The target is a MarR family transcriptional regulator from Halobacteria, or possibly one domain of it.

Target sequence: MVNERYEPNEREEVVLELFKQGRRSGSPWGRVNPLYLREHSDLEKGQVEYALRNLTNAGWITQLNQGGLYELVEDPRD

Starting binder: SLQAFVDAVFDYFSKQSDELLNLAINFLSVFANPNDPNAEKNTLAIIKQHSDKKLDEFIKSVEEFVGKVRKEYGDLADKFLEKTIEIIKKR

Predicted complex (target, then binder):
């Protein structure tokens, strides 16, 4: 269930944008792992982990497997 | 279909290492977005930070993956490997 009331902070907005970049319409490609997020931003490991946890708790992203692959479910503001 | 191929790539590389999965994500973004120069530029910048040994390991992993899925995804699998090698050569 997506929390439509959740308001991402600045770091979480950076993470969300990375889920959206490089992926095209109609594709469920909004799939990245934490290393990808660190390599494509200025965020540190802990900052990425915290942002992923908050966005997951809000239901906007989900972890697909134990290997750390995450997928964008929905940005309800879009 | 492209979606099924993408799912197969993620399934395969999720069982490898975090580094190999990360590389697969970067190369998939270039493969799926051939008209986006930022996708290629960003991937080139990332792989310049990796050793030749790591990139050789990744190429071998892509070759192994392609060998396993060629019967089902033929053209897509071969083109993904070809694009991967092409981008690594530009490094």
């Amino acid at each position: 269930m997506v929390n439509e009331r959740y308001e991402p902070n600045e770091r979480e907005e950076v993470v969300l944008e990375l889920f959206k970049q490089g992926r095209r319409s109609g594709s469920p490609w909004g799939r990245v792992n934490p290393l990808y997020l660190r390599e494509h931003s200025d965020l540190e490991k802990g900052q990425v982990e915290y942002a992923l946890r908050n966005l997951t708790n809000a239901g906007w992203i989900t972890q697909l497997n134990q290997g750390g692959l995450y997928e964008l479910v929905e940005d309800p503001r879009d | 279909s492209l979606q099924a191929f993408v799912d197969a790539v993620f399934d395969y590389f999720s069982k490898q290492s975090d580094e190999l999965l990360n590389l697969a994500i970067n190369f998939l973004s270039v493969f799926a977005n051939p008209n986006d120069p930022n996708a290629e530029k960003n991937t080139l910048a990332i792989i310049k930070q990796h050793s030749d040994k790591k990139l050789d390991e990744f190429i071998k992993s892509v070759e192994e993956f392609v060998g396993k899925v060629r019967k089902e995804y033929g053209d897509l699998a071969d083109k993904f490997l070809e694009k991967t090698i092409e981008i690594i050569k530009k490094r």

The site combines target loop residues, including W29, R31, N33, N65 and L69, with a helix bearing L35, Y36, E39 and H40. The binder's first helix meets the loops, its second spans loop and helix, and its third reaches target E39. All structures and effects on binding here are computed, not measured.

## Design 1: D7L and F10H

Carrying D7L and F10H, the binder is predicted to underperform the starting design. In helix 1, D7 forms a salt bridge with target R31, while F10 rests against target R31 and L69. The variant has no reliable pose. Losing the charge pair or making position 10 more polar could each be responsible, and neither swap is kept.

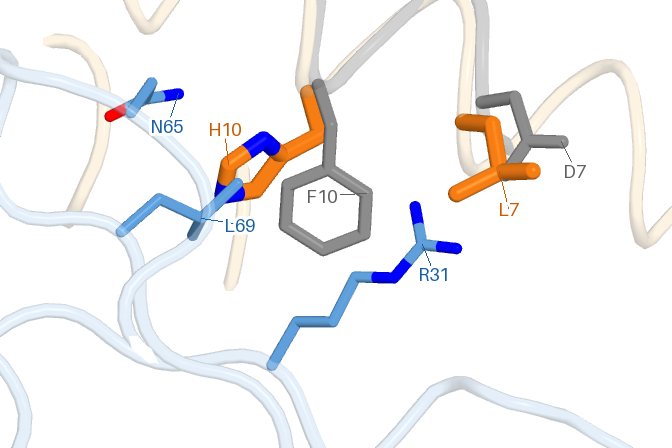
D7L and F10H overlaid on the earlier pose near target R31, N65 and L69, with old side chains gray, new ones orange and target residues blue. The close-ups each come from a single predicted structure, whose polar contacts are dashed; the text counts only contacts that most of the models share.

## Design 2: F10L

For the F10L variant, predicted binding strength grows. Leucine keeps the contacts with target R31 and L69, and binder H50 gains a hydrogen bond to target E39. A smaller hydrophobic side chain may let the binder settle better against the site. F10L is carried forward.

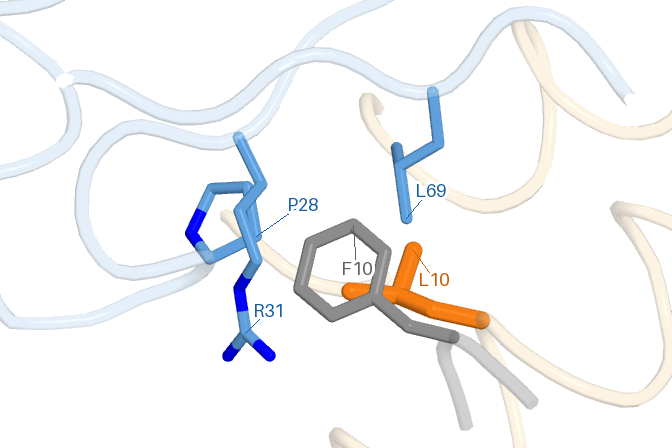
F10L beside target P28, R31 and L69.

## Design 3: D18N and N33W

In silico, D18N with N33W should lower affinity sharply. Binder D18, in helix 2, has a backbone hydrogen bond with target N33, while the binder's own N33, in a loop, grazes target S25, G26 and S27. No dependable pose remains. Tryptophan may crowd that loop, though the lost charge could also matter.

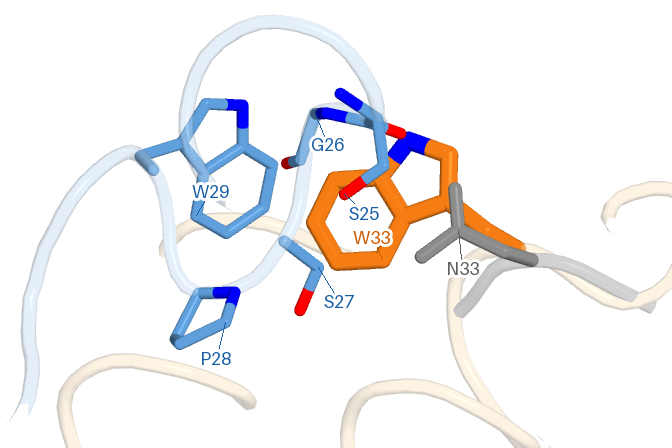
N33W overlaid on the earlier pose, along target S25 through W29.

## Design 4: L10M

With L10M, the binder is expected to bind much less tightly. The packing of L10 against target R31 and L69 gives way to an uncertain placement. Methionine is also hydrophobic, which suggests that leucine's compact, branched shape matters.

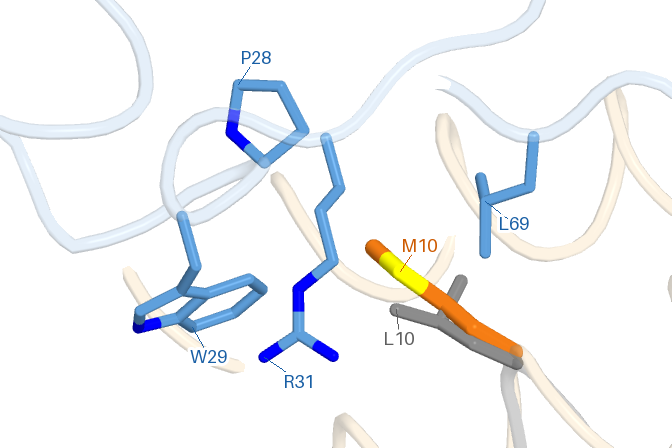
L10M near target P28, W29, R31 and L69.

## Design 5: L10Y

The binder is altered by L10Y, and its modelled grip loosens. Where leucine lies against target R31 and L69, tyrosine yields no trustworthy arrangement. Phenylalanine also trails leucine, so an aromatic ring may be too bulky here. L10 stays.

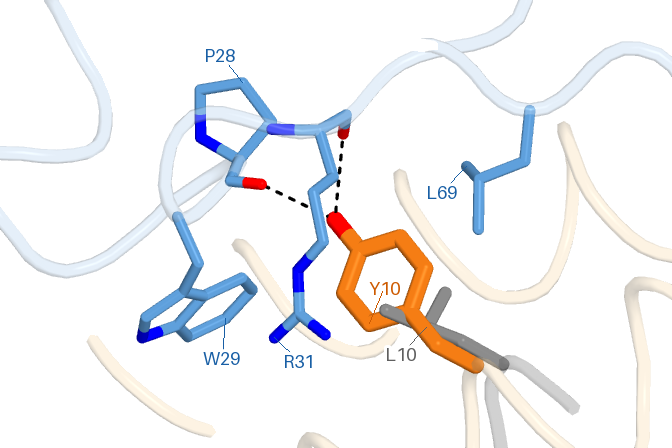
L10Y near target P28, W29, R31 and L69.

## Design 6: N22Q and A32G

Predicted binding after N22Q and A32G is far better than that of the best design so far. Both sit in helix 2. Q22 retains the contacts with target L35 and Y36 and the hydrogen bond to E39, and now also packs against E39. A32 only brushes target S27, and G32 brushes S25 and S27.

Elsewhere, binder L2 gains contact with target W29, and binder L28 gains a backbone hydrogen bond to target S27. Glutamine's reach may help, or glycine may let the target loop come closer, but this pair cannot separate the two. Both swaps are carried forward.

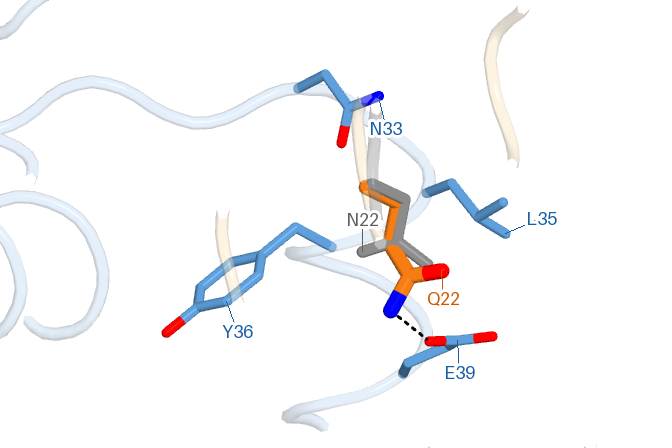
N22Q beside target N33, L35, Y36 and E39.

## Design 7: S14H

Carrying S14H, the binder is predicted to fall far short of the best design so far. S14, in helix 1, hydrogen bonds to target N65, whereas the histidine variant cannot be placed with confidence. The ring probably does not fit where a small hydroxyl does.

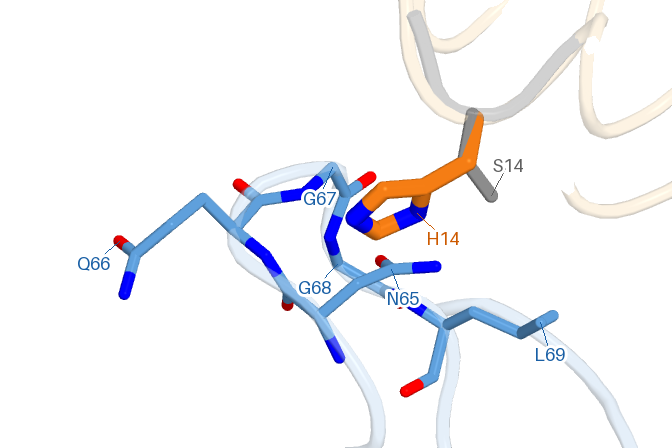
S14H overlaid on the earlier pose, along target N65 through L69.

## Design 8: L28K

For the L28K variant, computed binding strength shrinks greatly. L28, in helix 2, has a backbone hydrogen bond to target S27, and the variant has no settled pose. Lysine could make the same backbone bond, so that contact does not explain the loss. A positive charge near target R31 is one possible cause.

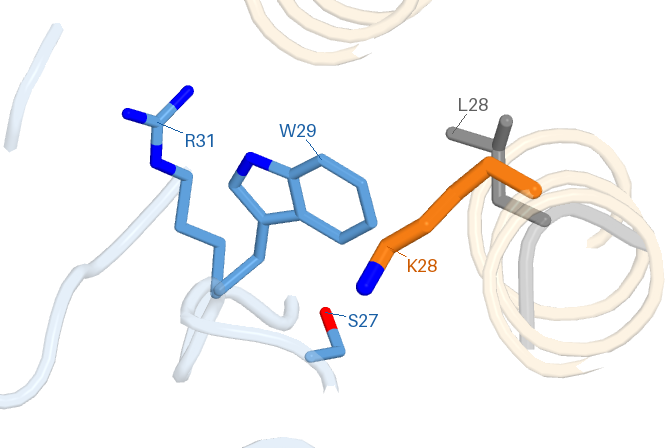
L28K near target S27, W29 and R31.

## Design 9: L10E

In silico, L10E should lower affinity substantially. Glutamate might seem a natural partner for target R31, yet no convincing pose emerges. Leucine's contacts with target R31 and L69 probably depend on nonpolar surface, where burying a carboxylate would be costly.

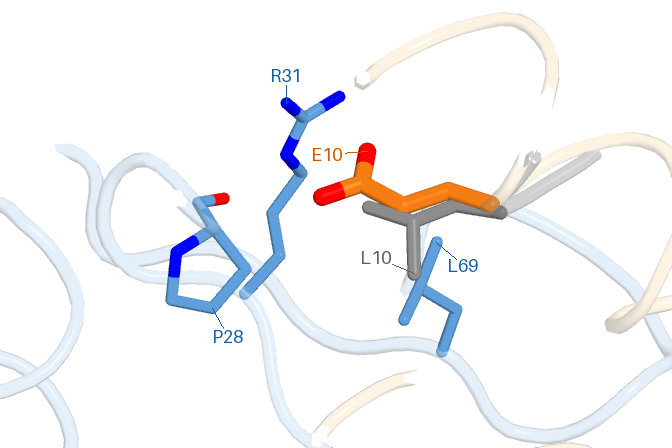
L10E overlaid on the earlier pose near target P28, R31 and L69.

## Design 10: L10P and I46N

With L10P and I46N, the binder is expected to bind far less tightly. L10 contacts target R31 and L69, and I46, in helix 3, lies against target E39 and H40. The variant's placement is unresolved. Proline may disrupt helix 1 and asparagine offers less nonpolar surface, but their shares of the loss are unknown.

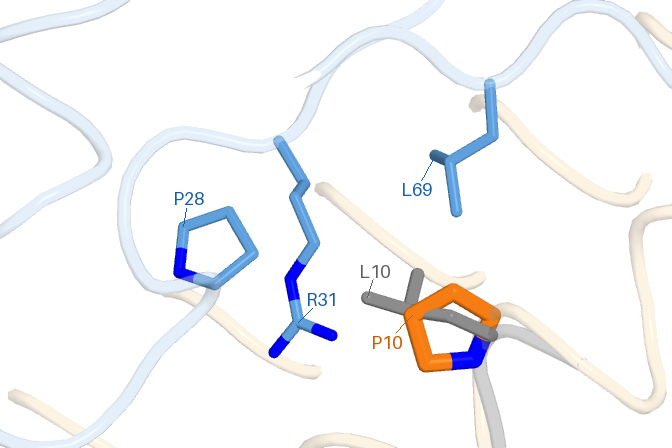
L10P overlaid on the earlier pose near target P28, R31 and L69.

## Design 11: E19F and Q22V

The binder is altered by E19F and Q22V, and its predicted grip loosens greatly. In helix 2, E19 rests on target L35, which F19 hardly reaches. V22 keeps contact with target L35 and Y36 but loses both the packing and the hydrogen bond with E39. Valine's side chain cannot donate that bond, a plausible cause, although E19F may contribute. Neither swap is kept.

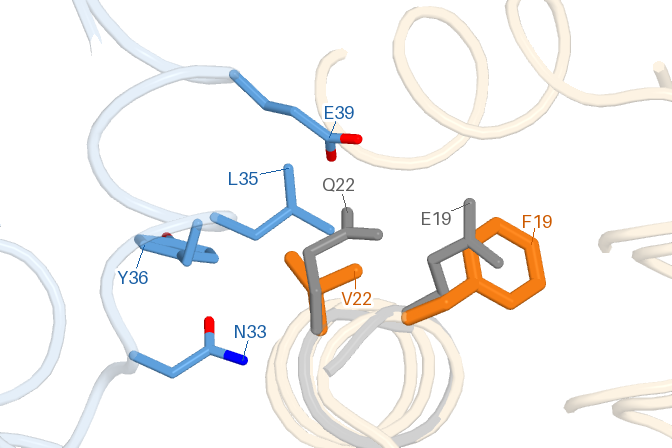
E19F and Q22V beside target N33, L35, Y36 and E39.

## Design 12: N26S

Modelled binding after N26S is worse than that of the best design so far. N26, in helix 2, sits against target Y36 and hydrogen bonds to H40, while S26 only skims both. Serine is still polar but appears too short to span the gap.

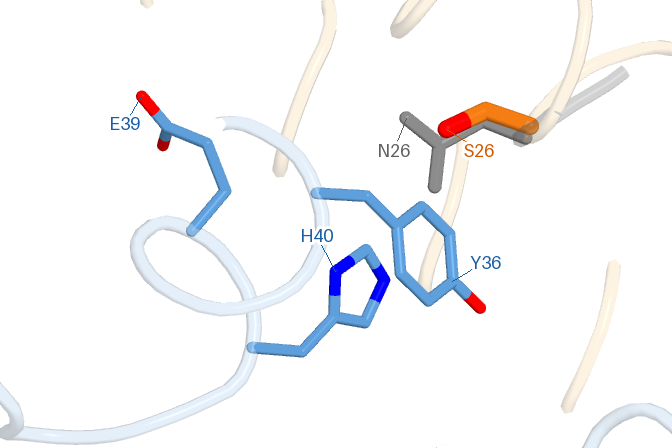
N26S beside target Y36, E39 and H40.

## Design 13: E19Y and Q22N

Carrying E19Y and Q22N, the binder is predicted to outperform the best design so far. Y19 has only glancing contact with target L35, where E19 packs against it. The restored N22 gives up packing on target E39 but keeps the hydrogen bond, along with the L35 and Y36 contacts.

These contacts do not explain the gain. Design 11 also has an aromatic residue at 19 but lacks the E39 bond, so the contrast fits a need for an amide at 22. Both swaps are carried forward.

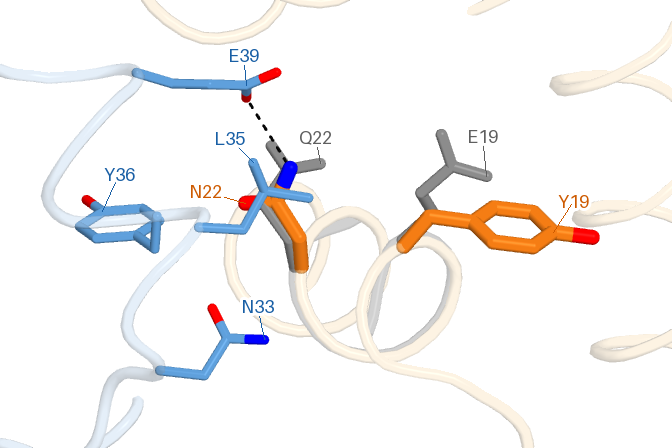
E19Y and Q22N beside target N33, L35, Y36 and E39.

## Design 14: N33Q

For the N33Q variant, predicted binding strength shrinks. Binder loop residue N33 now packs against target S25 and hydrogen bonds to the backbone of S27. Q33 still contacts S25 but bonds to it in place of S27. The shorter amide seems better spaced for the target backbone, and N33 stays.

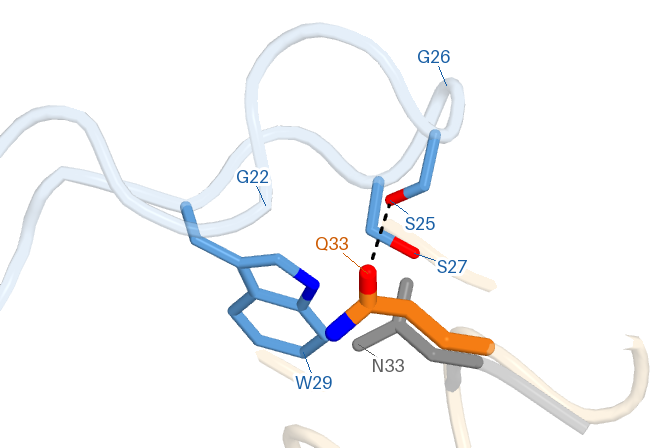
N33Q near target G22, S25, G26, S27 and W29.

## Design 15: L28K

In silico, L28K, now alongside Y19 and N22, should lower affinity steeply. As in design 8, a pose with a backbone bond from L28 to target S27 gives way to an unreliable one. The repeat suggests that lysine is poorly tolerated here in either background.

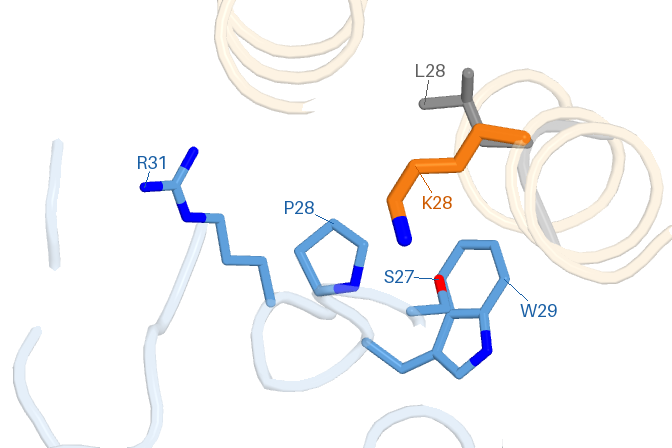
L28K near target S27, P28, W29 and R31.

## Design 16: L21N and S29Y

With L21N and S29Y, the binder is expected to bind much less tightly. In helix 2, L21 nestles against target N33 and L69, and S29 lightly touches target S27 and P28. No clear pose results. Asparagine may weaken a hydrophobic contact, tyrosine may crowd the target loop, or both.

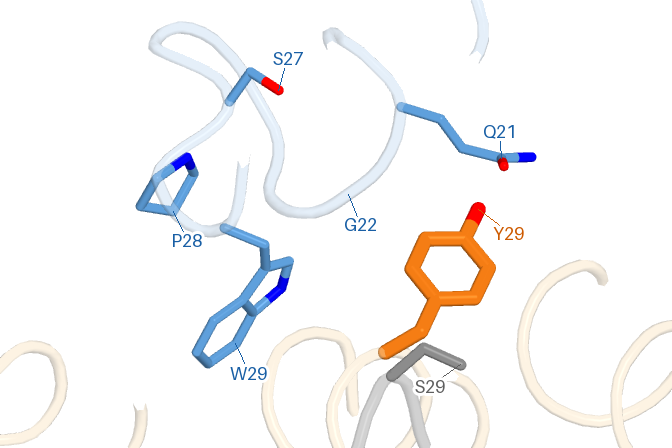
S29Y near target Q21, G22, S27, P28 and W29.

## Design 17: Q3D and L21H

The binder is altered by Q3D and L21H, and its computed grip loosens. Q3, in helix 1, lies against target W29, whereas D3 has no consistent contact. The binder adopts a different pose, in which position 21 leaves target N33 and L69 and only grazes G46 and E49. Either swap could drive the shift, and neither is kept.

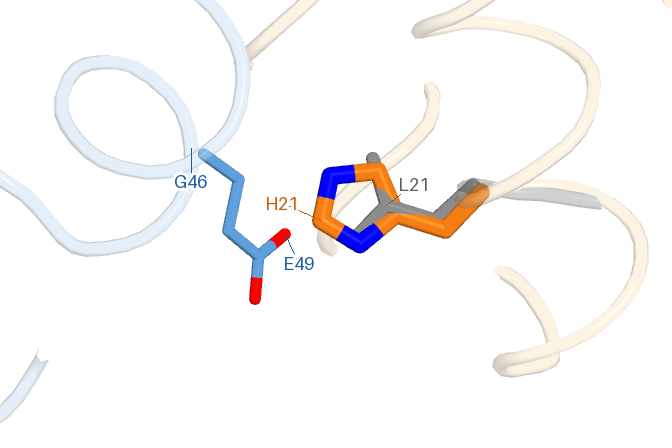
L21H near target G46 and E49, with the old binder overlaid on the new pose.

## Final design

The best overall is design 13, which is predicted to bind far better than the start. It carries F10L, E19Y and A32G, with position 22 back at asparagine.

Final binder: SLQAFVDAVLDYFSKQSDYLLNLAINFLSVFGNPNDPNAEKNTLAIIKQHSDKKLDEFIKSVEEFVGKVRKEYGDLADKFLEKTIEIIKKR

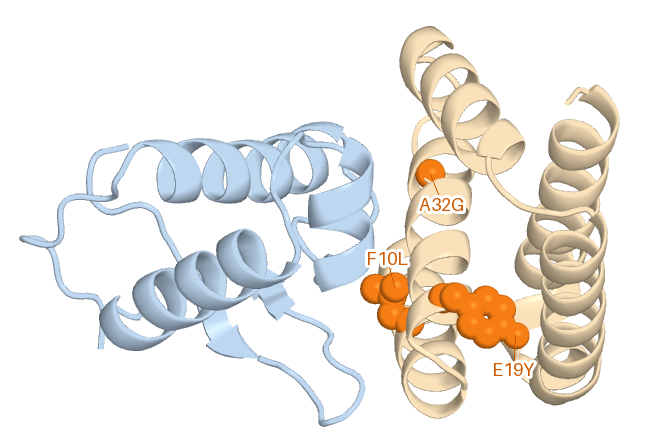
The final complex, with the target pale blue, the binder pale orange and side chains that differ from the start as orange spheres.

## What this target wants

On helix 1, the predictions favor leucine at 10 against target R31 and L69, ahead of phenylalanine, tyrosine, methionine or glutamate. They also favor a small hydrogen-bonding serine at 14 for target N65. In the final model, D7 pairs with target R31, while L2, Q3 and V6 cover target W29.

On helix 2, the favored pattern is hydrophobic packing beside amides. L21 and I25 lie around target N33, which D18 holds through a backbone bond. Asparagine or glutamine at 22 bonds to target E39, and N26 reaches target H40, with binder I46 and H50 adding contacts to the same target helix. At the target loop around S27, the predictions favor leucine at binder position 28 and asparagine at 33. Y19 and G32 belong to the best design, but neither is tested alone.

The predictions argue against lysine at 28, histidine at 14, shortening N26 to serine and lengthening N33 to glutamine. Polar residues at 21, valine at 22, proline at 10 and large rings at 29 or 33 also look unfavorable, though that evidence comes only from paired swaps.